Mutating a nanobody against coiled-coil-helix-coiled-coil-helix domain-containing protein 7

The target is coiled-coil-helix-coiled-coil-helix domain-containing protein 7: MSRNVQRLRDHDTNPCLAETDASRQCMDDNNYRKDMCASYFLKYKNCRKFWHAIMIQRRRDDVKPNMPTADERENILKSIGGTPY

The starting nanobody, numbered sequentially along its chain, is: QVQLQESGGGLVQAGGSLRLSCAASGSDLRRSLAGWYRQAPGKQREFVAISFHGLIIYAGSVKGRFTISRDNAKNTVYLQMNSLEPEDTAVYYCNVLKSNKLYWGQGTQVTVSA

Structure prediction before any mutation:
Amino acid sequence: MSRNVQRLRDHDTNPCLAETDASRQCMDDNNYRKDMCASYFLKYKNCRKFWHAIMIQRRRDDVKPNMPTADERENILKSIGGTPY
Amino acid sequence: QVQLQESGGGLVQAGGSLRLSCAASGSDLRRSLAGWYRQAPGKQREFVAISFHGLIIYAGSVKGRFTISRDNAKNTVYLQMNSLEPEDTAVYYCNVLKSNKLYWGQGTQVTVSA
Repeated sequence: MSRNVQRLRDHDTNPCLAETDASRQCMDDNNYRKDMCASYFLKYKNCRKFWHAIMIQRRRDDVKPNMPTADERENILKSIGGTPY
Repeated sequence: QVQLQESGGGLVQAGGSLRLSCAASGSDLRRSLAGWYRQAPGKQREFVAISFHGLIIYAGSVKGRFTISRDNAKNTVYLQMNSLEPEDTAVYYCNVLKSNKLYWGQGTQVTVSA
């Protein structure tokens, strides 16, 4: 229960928690062989790039908070038809 | 107010190519996140590509076949579509994220015949 609550709070501030968890799970499942998990690392990298770009645009437009909240991120992804990573 | 106009759609045979254009007015695209999406009949709109400050991301289904690019002097975003397949048939939309608002064009039809 406490770990789940901590992950929810991290989700509000870390837009790429699911991608982080998926990458770690892949490494755990494959004896830490990085070559077996390249697609998960790419998704994580693209997730980081996408939300960083959104944050920068919001900063330039003086929109607060600069990193969208979890609810705002869900709405953005829905409006663009799904995750772009 | 941002206005977007797509063009370049049409009918093409499988294996062919098309180049879509998205011309913007009312705002400078140079600083904006721009993307391409498509919607086939009876399906939900799906992601195709985005571009922002050197960041480029493609959907897996189009990676290697489609290329997004910009011409900042013309304030235009392009989607070069090569090796087209019938499954690429859809209305293609461009969008731009500006000032925390997402703006969409009206769409351009792409039809790929077998």

Every structure and outcome here is computed, and none has been tested by experiment.

We begin with K98S, in the binder's CDR3, and predicted affinity holds about steady. The lysine only grazes the target's Q57 and D61, and serine makes no lasting contact, so there seems to be little to lose. The starting design remains the baseline.

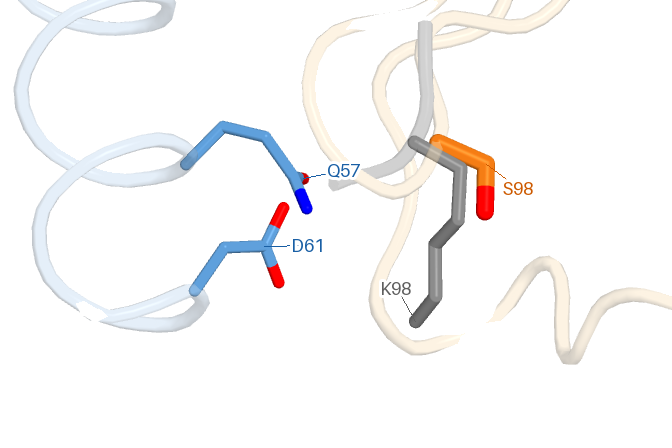
K98S near target Q57 and D61, with the old side chain gray, the new one orange and target residues blue. These views use one predicted model apiece and draw its polar contacts as dashes; the text follows the consensus of the predictions, so the two can differ.

Next comes K98R+N100A, which is computed to be roughly neutral. Arginine forms a salt bridge with the target's D61, and the binder's L97 and S99 gain hydrogen bonds to target Q57 and D61. Alanine, however, gives up the hydrogen bond from N100 to target R58. Gains and losses may cancel, and we keep neither mutation.

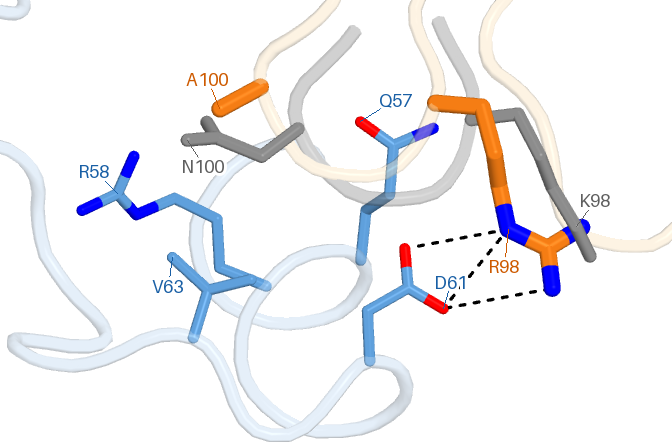
K98R+N100A with target Q57, R58, D61 and V63.

In CDR2, I57L is expected to make little difference. Isoleucine rests against N46 and F50 on a target helix, and leucine does the same while also reaching K49. Either greasy side chain appears to suit this spot. The baseline stays.

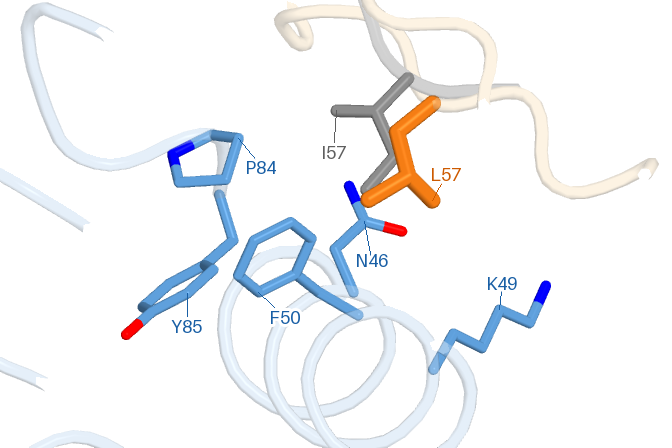
I57L with target N46, K49, F50, P84 and Y85.

With H53D+L97I, predicted affinity rises. In CDR2, a histidine that hardly meets the target's R60 becomes an aspartate that forms a salt bridge with it. In CDR3, isoleucine settles against target F50 and I54 and makes a backbone hydrogen bond with Q57, where leucine had only glancing contact. The binder's S99 also gains a hydrogen bond to target D61. Charge pairing and closer packing are both plausible causes, and the pair becomes our baseline.

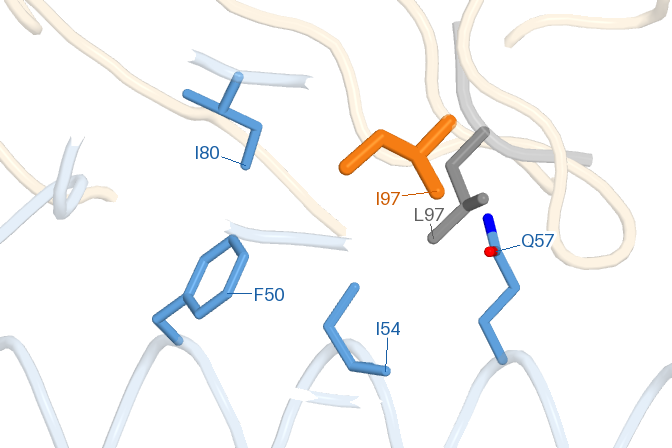
L97I with target F50, I54, Q57 and I80.

R31G+D53S+S99K is expected to give a weaker binder. Glycine in CDR1 loses the backbone hydrogen bond to target Q57, serine loses the salt bridge to R60, and lysine loses the hydrogen bond to D61. Notice that putting a positive charge near an acid does not guarantee a salt bridge. The binder's I97 also lifts off target F50 and I54. With so much changing, we cannot single out a cause, and we drop all three.

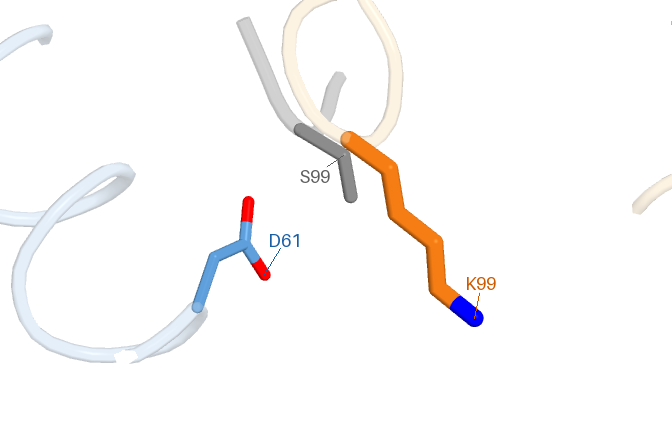
S99K beside target D61.

S32N, in CDR1, brings a predicted gain. Both serine and asparagine merely brush the target's Q57, so the residue's own contacts do not explain it. The differences lie elsewhere: the binder's L33 now also presses on target A53 and Q57, and its framework F47 reaches target Y85. Perhaps asparagine seats the loop a little differently. We carry it forward alongside D53 and I97.

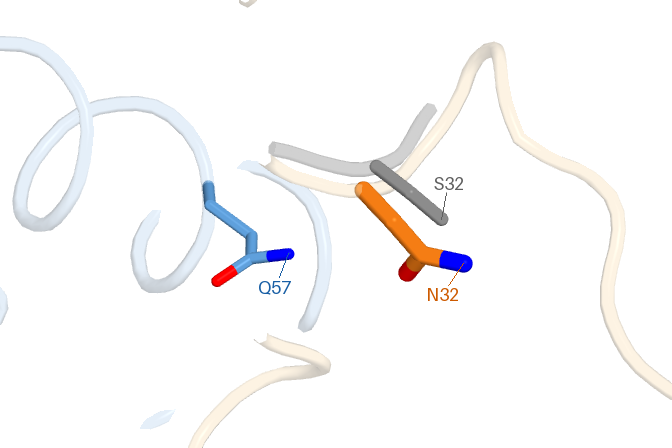
S32N beside target Q57.

For R31Y+I97L+S99N, predicted affinity falls sharply. Tyrosine leans on the target's R60, giving up the salt bridge to D61 and the backbone hydrogen bond to Q57 that R31 makes in this baseline. Leucine at 97 still meets target I54 and Q57 but loses F50 and its own backbone hydrogen bond. Asparagine at 99 retains a backbone hydrogen bond with target D61. The binder's L33 and F47 also shed contacts, which suggests a general loosening. We discard the set.

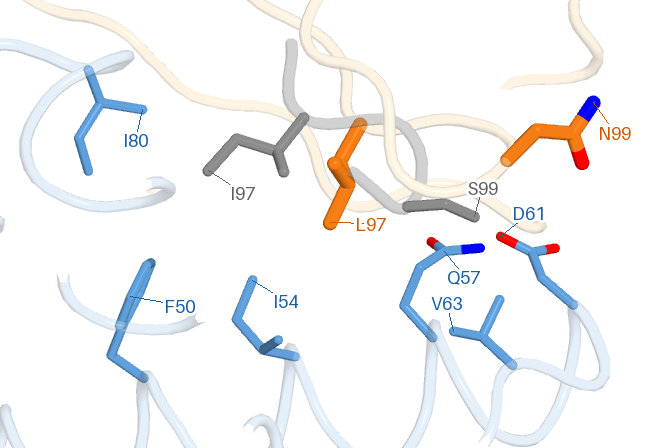
I97L+S99N with target F50, I54, Q57, D61, V63 and I80.

L33D+Y58F+L102H is computed to be strongly unfavorable. The binder's L33 normally lies against target F50, A53, I54 and Q57, a largely nonpolar patch where burying an aspartate should be costly. Histidine at 102, in CDR3, loses leucine's hold on target S79 and I80, and the backbone hydrogen bond between binder position 58 and target N46 disappears. The nanobody adopts a different pose altogether, with D33 drifting near target K34. The baseline stands.

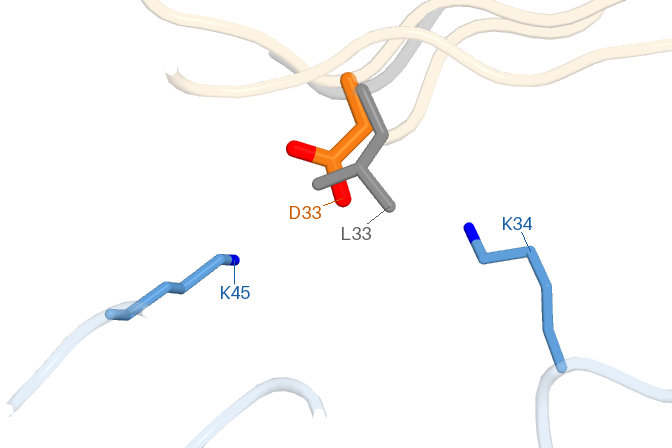
L33D with target K34 and K45, the old binder laid onto the new pose.

Another large predicted loss comes with F52H+N100Q. In CDR2, F52 covers target A53, I56 and Q57, whereas the smaller, more polar histidine holds only A53. Glutamine, one carbon longer than asparagine, fails to keep the hydrogen bond to target R58. The binder's L33 loses some packing and R31 loses its salt bridge. Both swaps look conservative, yet these sites may need a closer fit than they offer. Neither is kept.

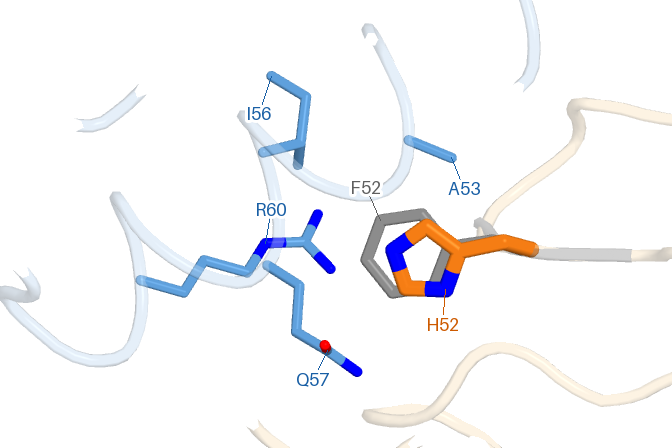
F52H with target A53, I56, Q57 and R60.

R31N on its own leaves predicted affinity essentially unchanged. Asparagine preserves the backbone hydrogen bond to target Q57 and loses the salt bridge to D61. That bridge therefore seems dispensable, which cautions us against blaming it for the earlier losses. The baseline keeps its arginine.

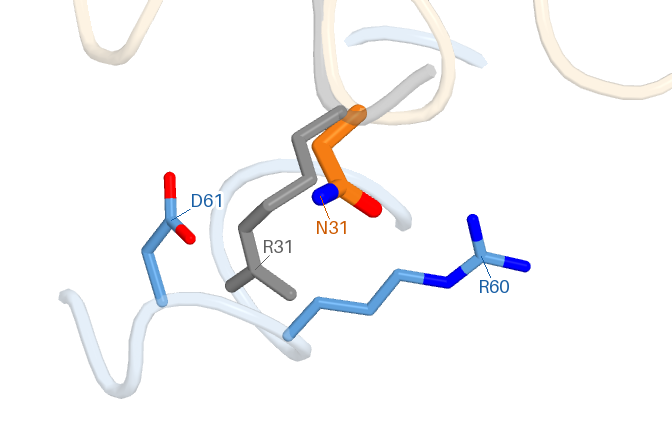
R31N near target R60 and D61.

I57Q+I97Q+L102I is expected to hurt badly. Glutamine at 57 finds a hydrogen bond to the backbone of target P84 but leaves K49 and F50. Glutamine at 97 keeps the backbone hydrogen bond to target Q57 but leaves F50 and I54. Isoleucine at 102 holds target I80 and lets go of S79, and the binder's L33 loses contacts too. The likely lesson is that a new hydrogen bond does not repay uncovering this much hydrophobic surface. We set these aside.

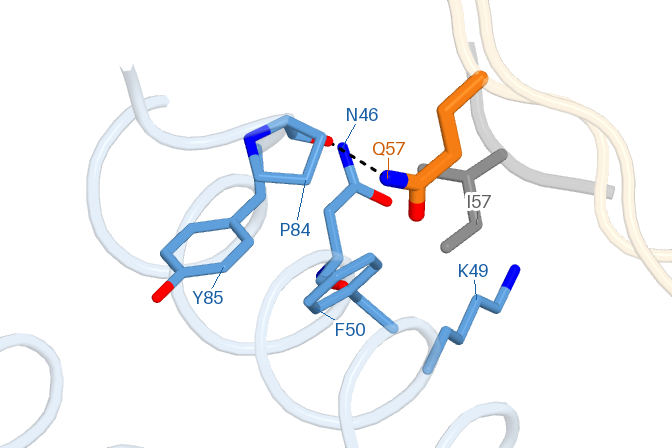
I57Q with target N46, K49, F50, P84 and Y85.

Now take F52N+D53E+I57N, all in CDR2: predicted affinity falls. Asparagine at 52 barely reaches target A53, and asparagine at 57 trades its packing on the helix for a hydrogen bond to the backbone of target P84. Glutamate has the same charge as aspartate, yet the salt bridge to target R60 vanishes, and the binder's positive R31 moves close to that arginine. Lost packing and poorer charge pairing could both contribute. The baseline is unchanged.

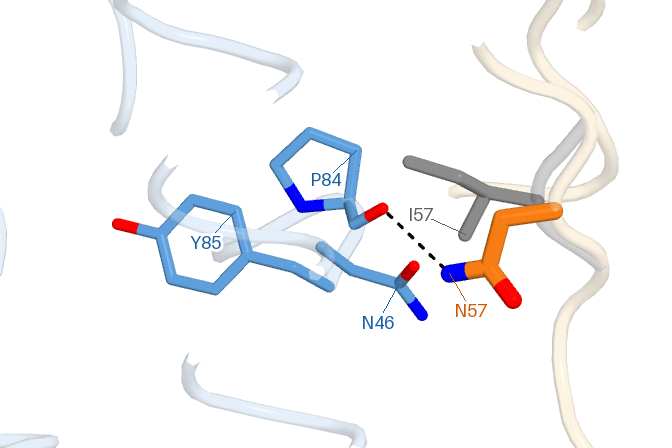
I57N with target N46, P84 and Y85, the old binder laid onto the new pose.

I50V+K98Y is also computed to be unfavorable. The binder's I50, in CDR2, spans the target's helical F50 and its loop residue P84. Valine, one carbon smaller, loses F50 and scarcely reaches P84. Tyrosine at 98 only skims target Q57 and D61, while the binder's L33 and F47 lose some packing. Since position 98 has tolerated other changes, valine is the likelier cause, though this step does not isolate it. We keep neither.

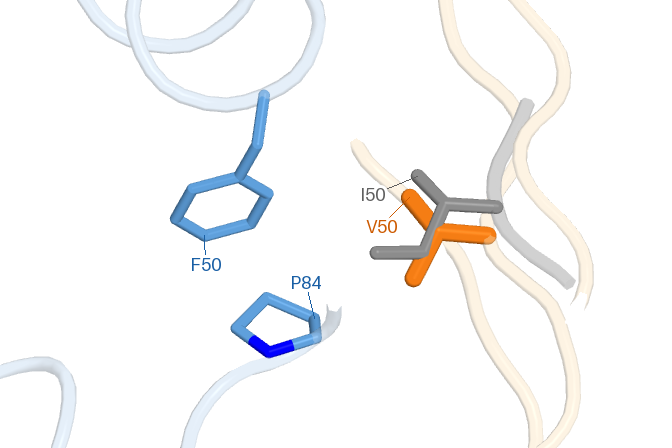
I50V with target F50 and P84.

The design with R31T+F52R+K98R is expected to be a much weaker binder. Arginine at 52 abandons the packing on target A53, I56 and Q57 and puts a positive charge beside R60, and the binder's D53 loses its salt bridge there. Threonine at 31 keeps the backbone hydrogen bond to target Q57 but not the bridge to D61, which R98 now supplies. Lost packing and repulsion at position 52 offer the most plausible explanation. The set is dropped.

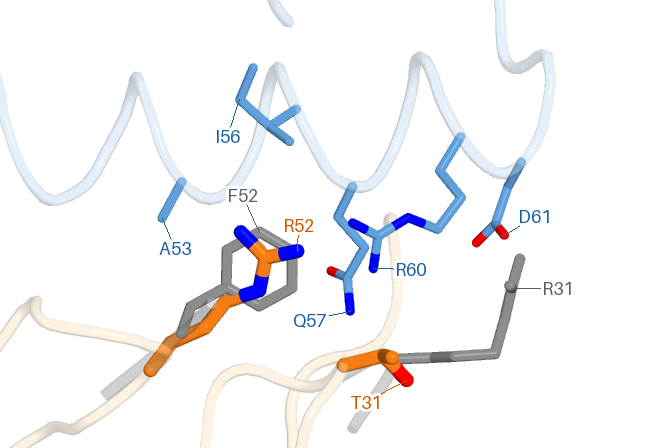
F52R+R31T with target A53, I56, Q57, R60 and D61.

L33G alone produces a large predicted loss. Glycine removes the side chain that covers target F50, A53, I54 and Q57, and the nanobody can no longer be placed on the target with confidence. The loop may also become more flexible. Because this is a single mutation, it is direct evidence that position 33 matters to the modelled complex. L33 stays.

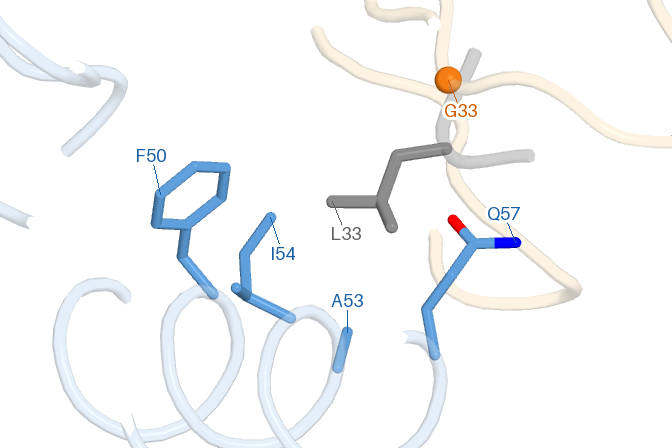
L33G with target F50, A53, I54 and Q57.

L33V+I50L+I56L has about the same predicted affinity as the baseline. Valine makes only light contact with target A53, I54 and Q57. Leucine at 50 keeps target F50 but loses P84, and leucine at 56, in CDR2, gains a backbone hydrogen bond with target K49. The thinner packing would suggest a loss, so the contacts do not fully explain this. A smaller hydrophobic residue at 33 is apparently tolerable in this company. We stay with the baseline.

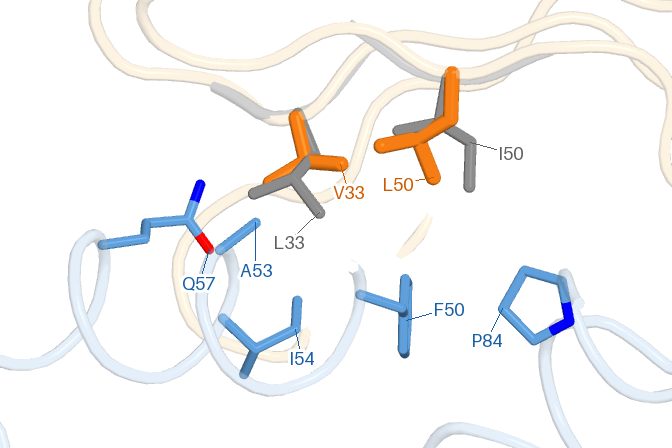
L33V+I50L with target F50, A53, I54, Q57 and P84.

R31I+Y58S is expected to hurt. Isoleucine rests on the target's R60 and loses the links to Q57 and D61, while serine at 58, in CDR2, loses the backbone hydrogen bond to target N46. The binder's N32 gains a hydrogen bond to target Q57, but its F47 leaves Y85. Either mutation could be responsible, and neither goes forward.

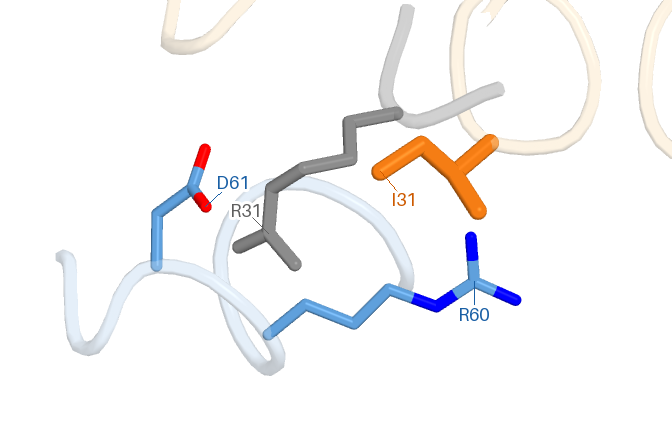
R31I near target R60 and D61.

With I57L+I97F+L102F, predicted affinity rises. Leucine at 57 keeps the contacts with target N46, K49 and F50. Phenylalanine at 97 gives up target F50 and the backbone hydrogen bond, but lies across I54, Q57 and R58. Phenylalanine at 102 rests on target I80 and leaves S79. CDR1 adjusts as well: N32 now packs against target Q57, L33 leaves F50, and R31 exchanges its links to Q57 and D61 for a backbone hydrogen bond with R60, despite their like charges. I57L was neutral on an earlier baseline, so the aromatic rings are the likelier source of the gain, perhaps by covering the helical surface more fully. All three mutations are kept.

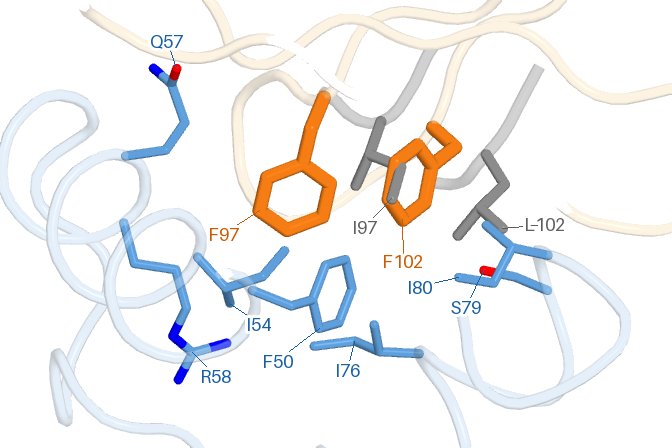
I97F+L102F with target F50, I54, Q57, R58, I76, S79 and I80.

That gives us the best design of the run, S32N+H53D+I57L+I97F+L102F on the starting sequence if we count position 97 from its intermediate isoleucine; from the original leucine, that change is L97F. It is expected to be a much stronger binder than the start, and its modelled interface is confident.

Its sequence is: QVQLQESGGGLVQAGGSLRLSCAASGSDLRRNLAGWYRQAPGKQREFVAISFDGLILYAGSVKGRFTISRDNAKNTVYLQMNSLEPEDTAVYYCNVFKSNKFYWGQGTQVTVSA

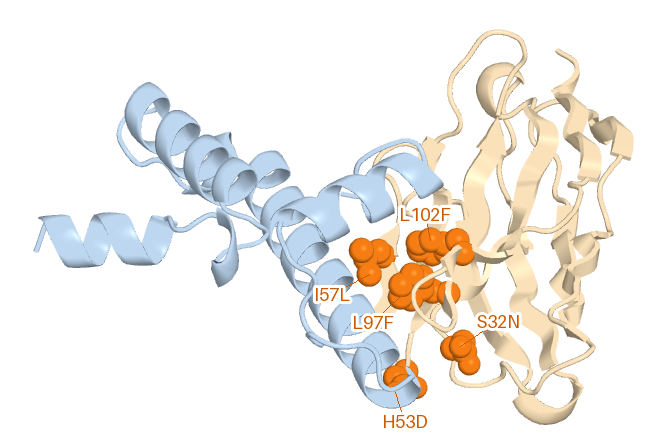
The final complex, with the target pale blue, the binder pale orange and side chains that differ from the start as orange spheres.

So what does this target want? The predictions favor hydrophobic coverage of its helical face around F50, A53, I54 and I56. On the binder, that means leucine at 33, phenylalanine at 52, isoleucine or leucine at 50 and 57, and a large nonpolar residue at 97, with phenylalanine in the best design. They also favor covering target I80, here with the binder's F102 and framework Y37 and W104, while its F47 and I50 meet target P84.

Around that core, the favored designs pair the binder's D53 with target R60, keep S99 and N100 hydrogen bonded to target D61 and R58, and carry asparagine at 32. Binder position 98 looks forgiving, position 31 accepts asparagine, and a salt bridge to target D61 appears optional. The predictions argue against glycine at 33, a positive charge at 52, and polar or charged replacements for the binder's hydrophobic core, even when they offer a new hydrogen bond. Most of that evidence comes from combined mutations, so the overall pattern is firmer than the case for any one residue.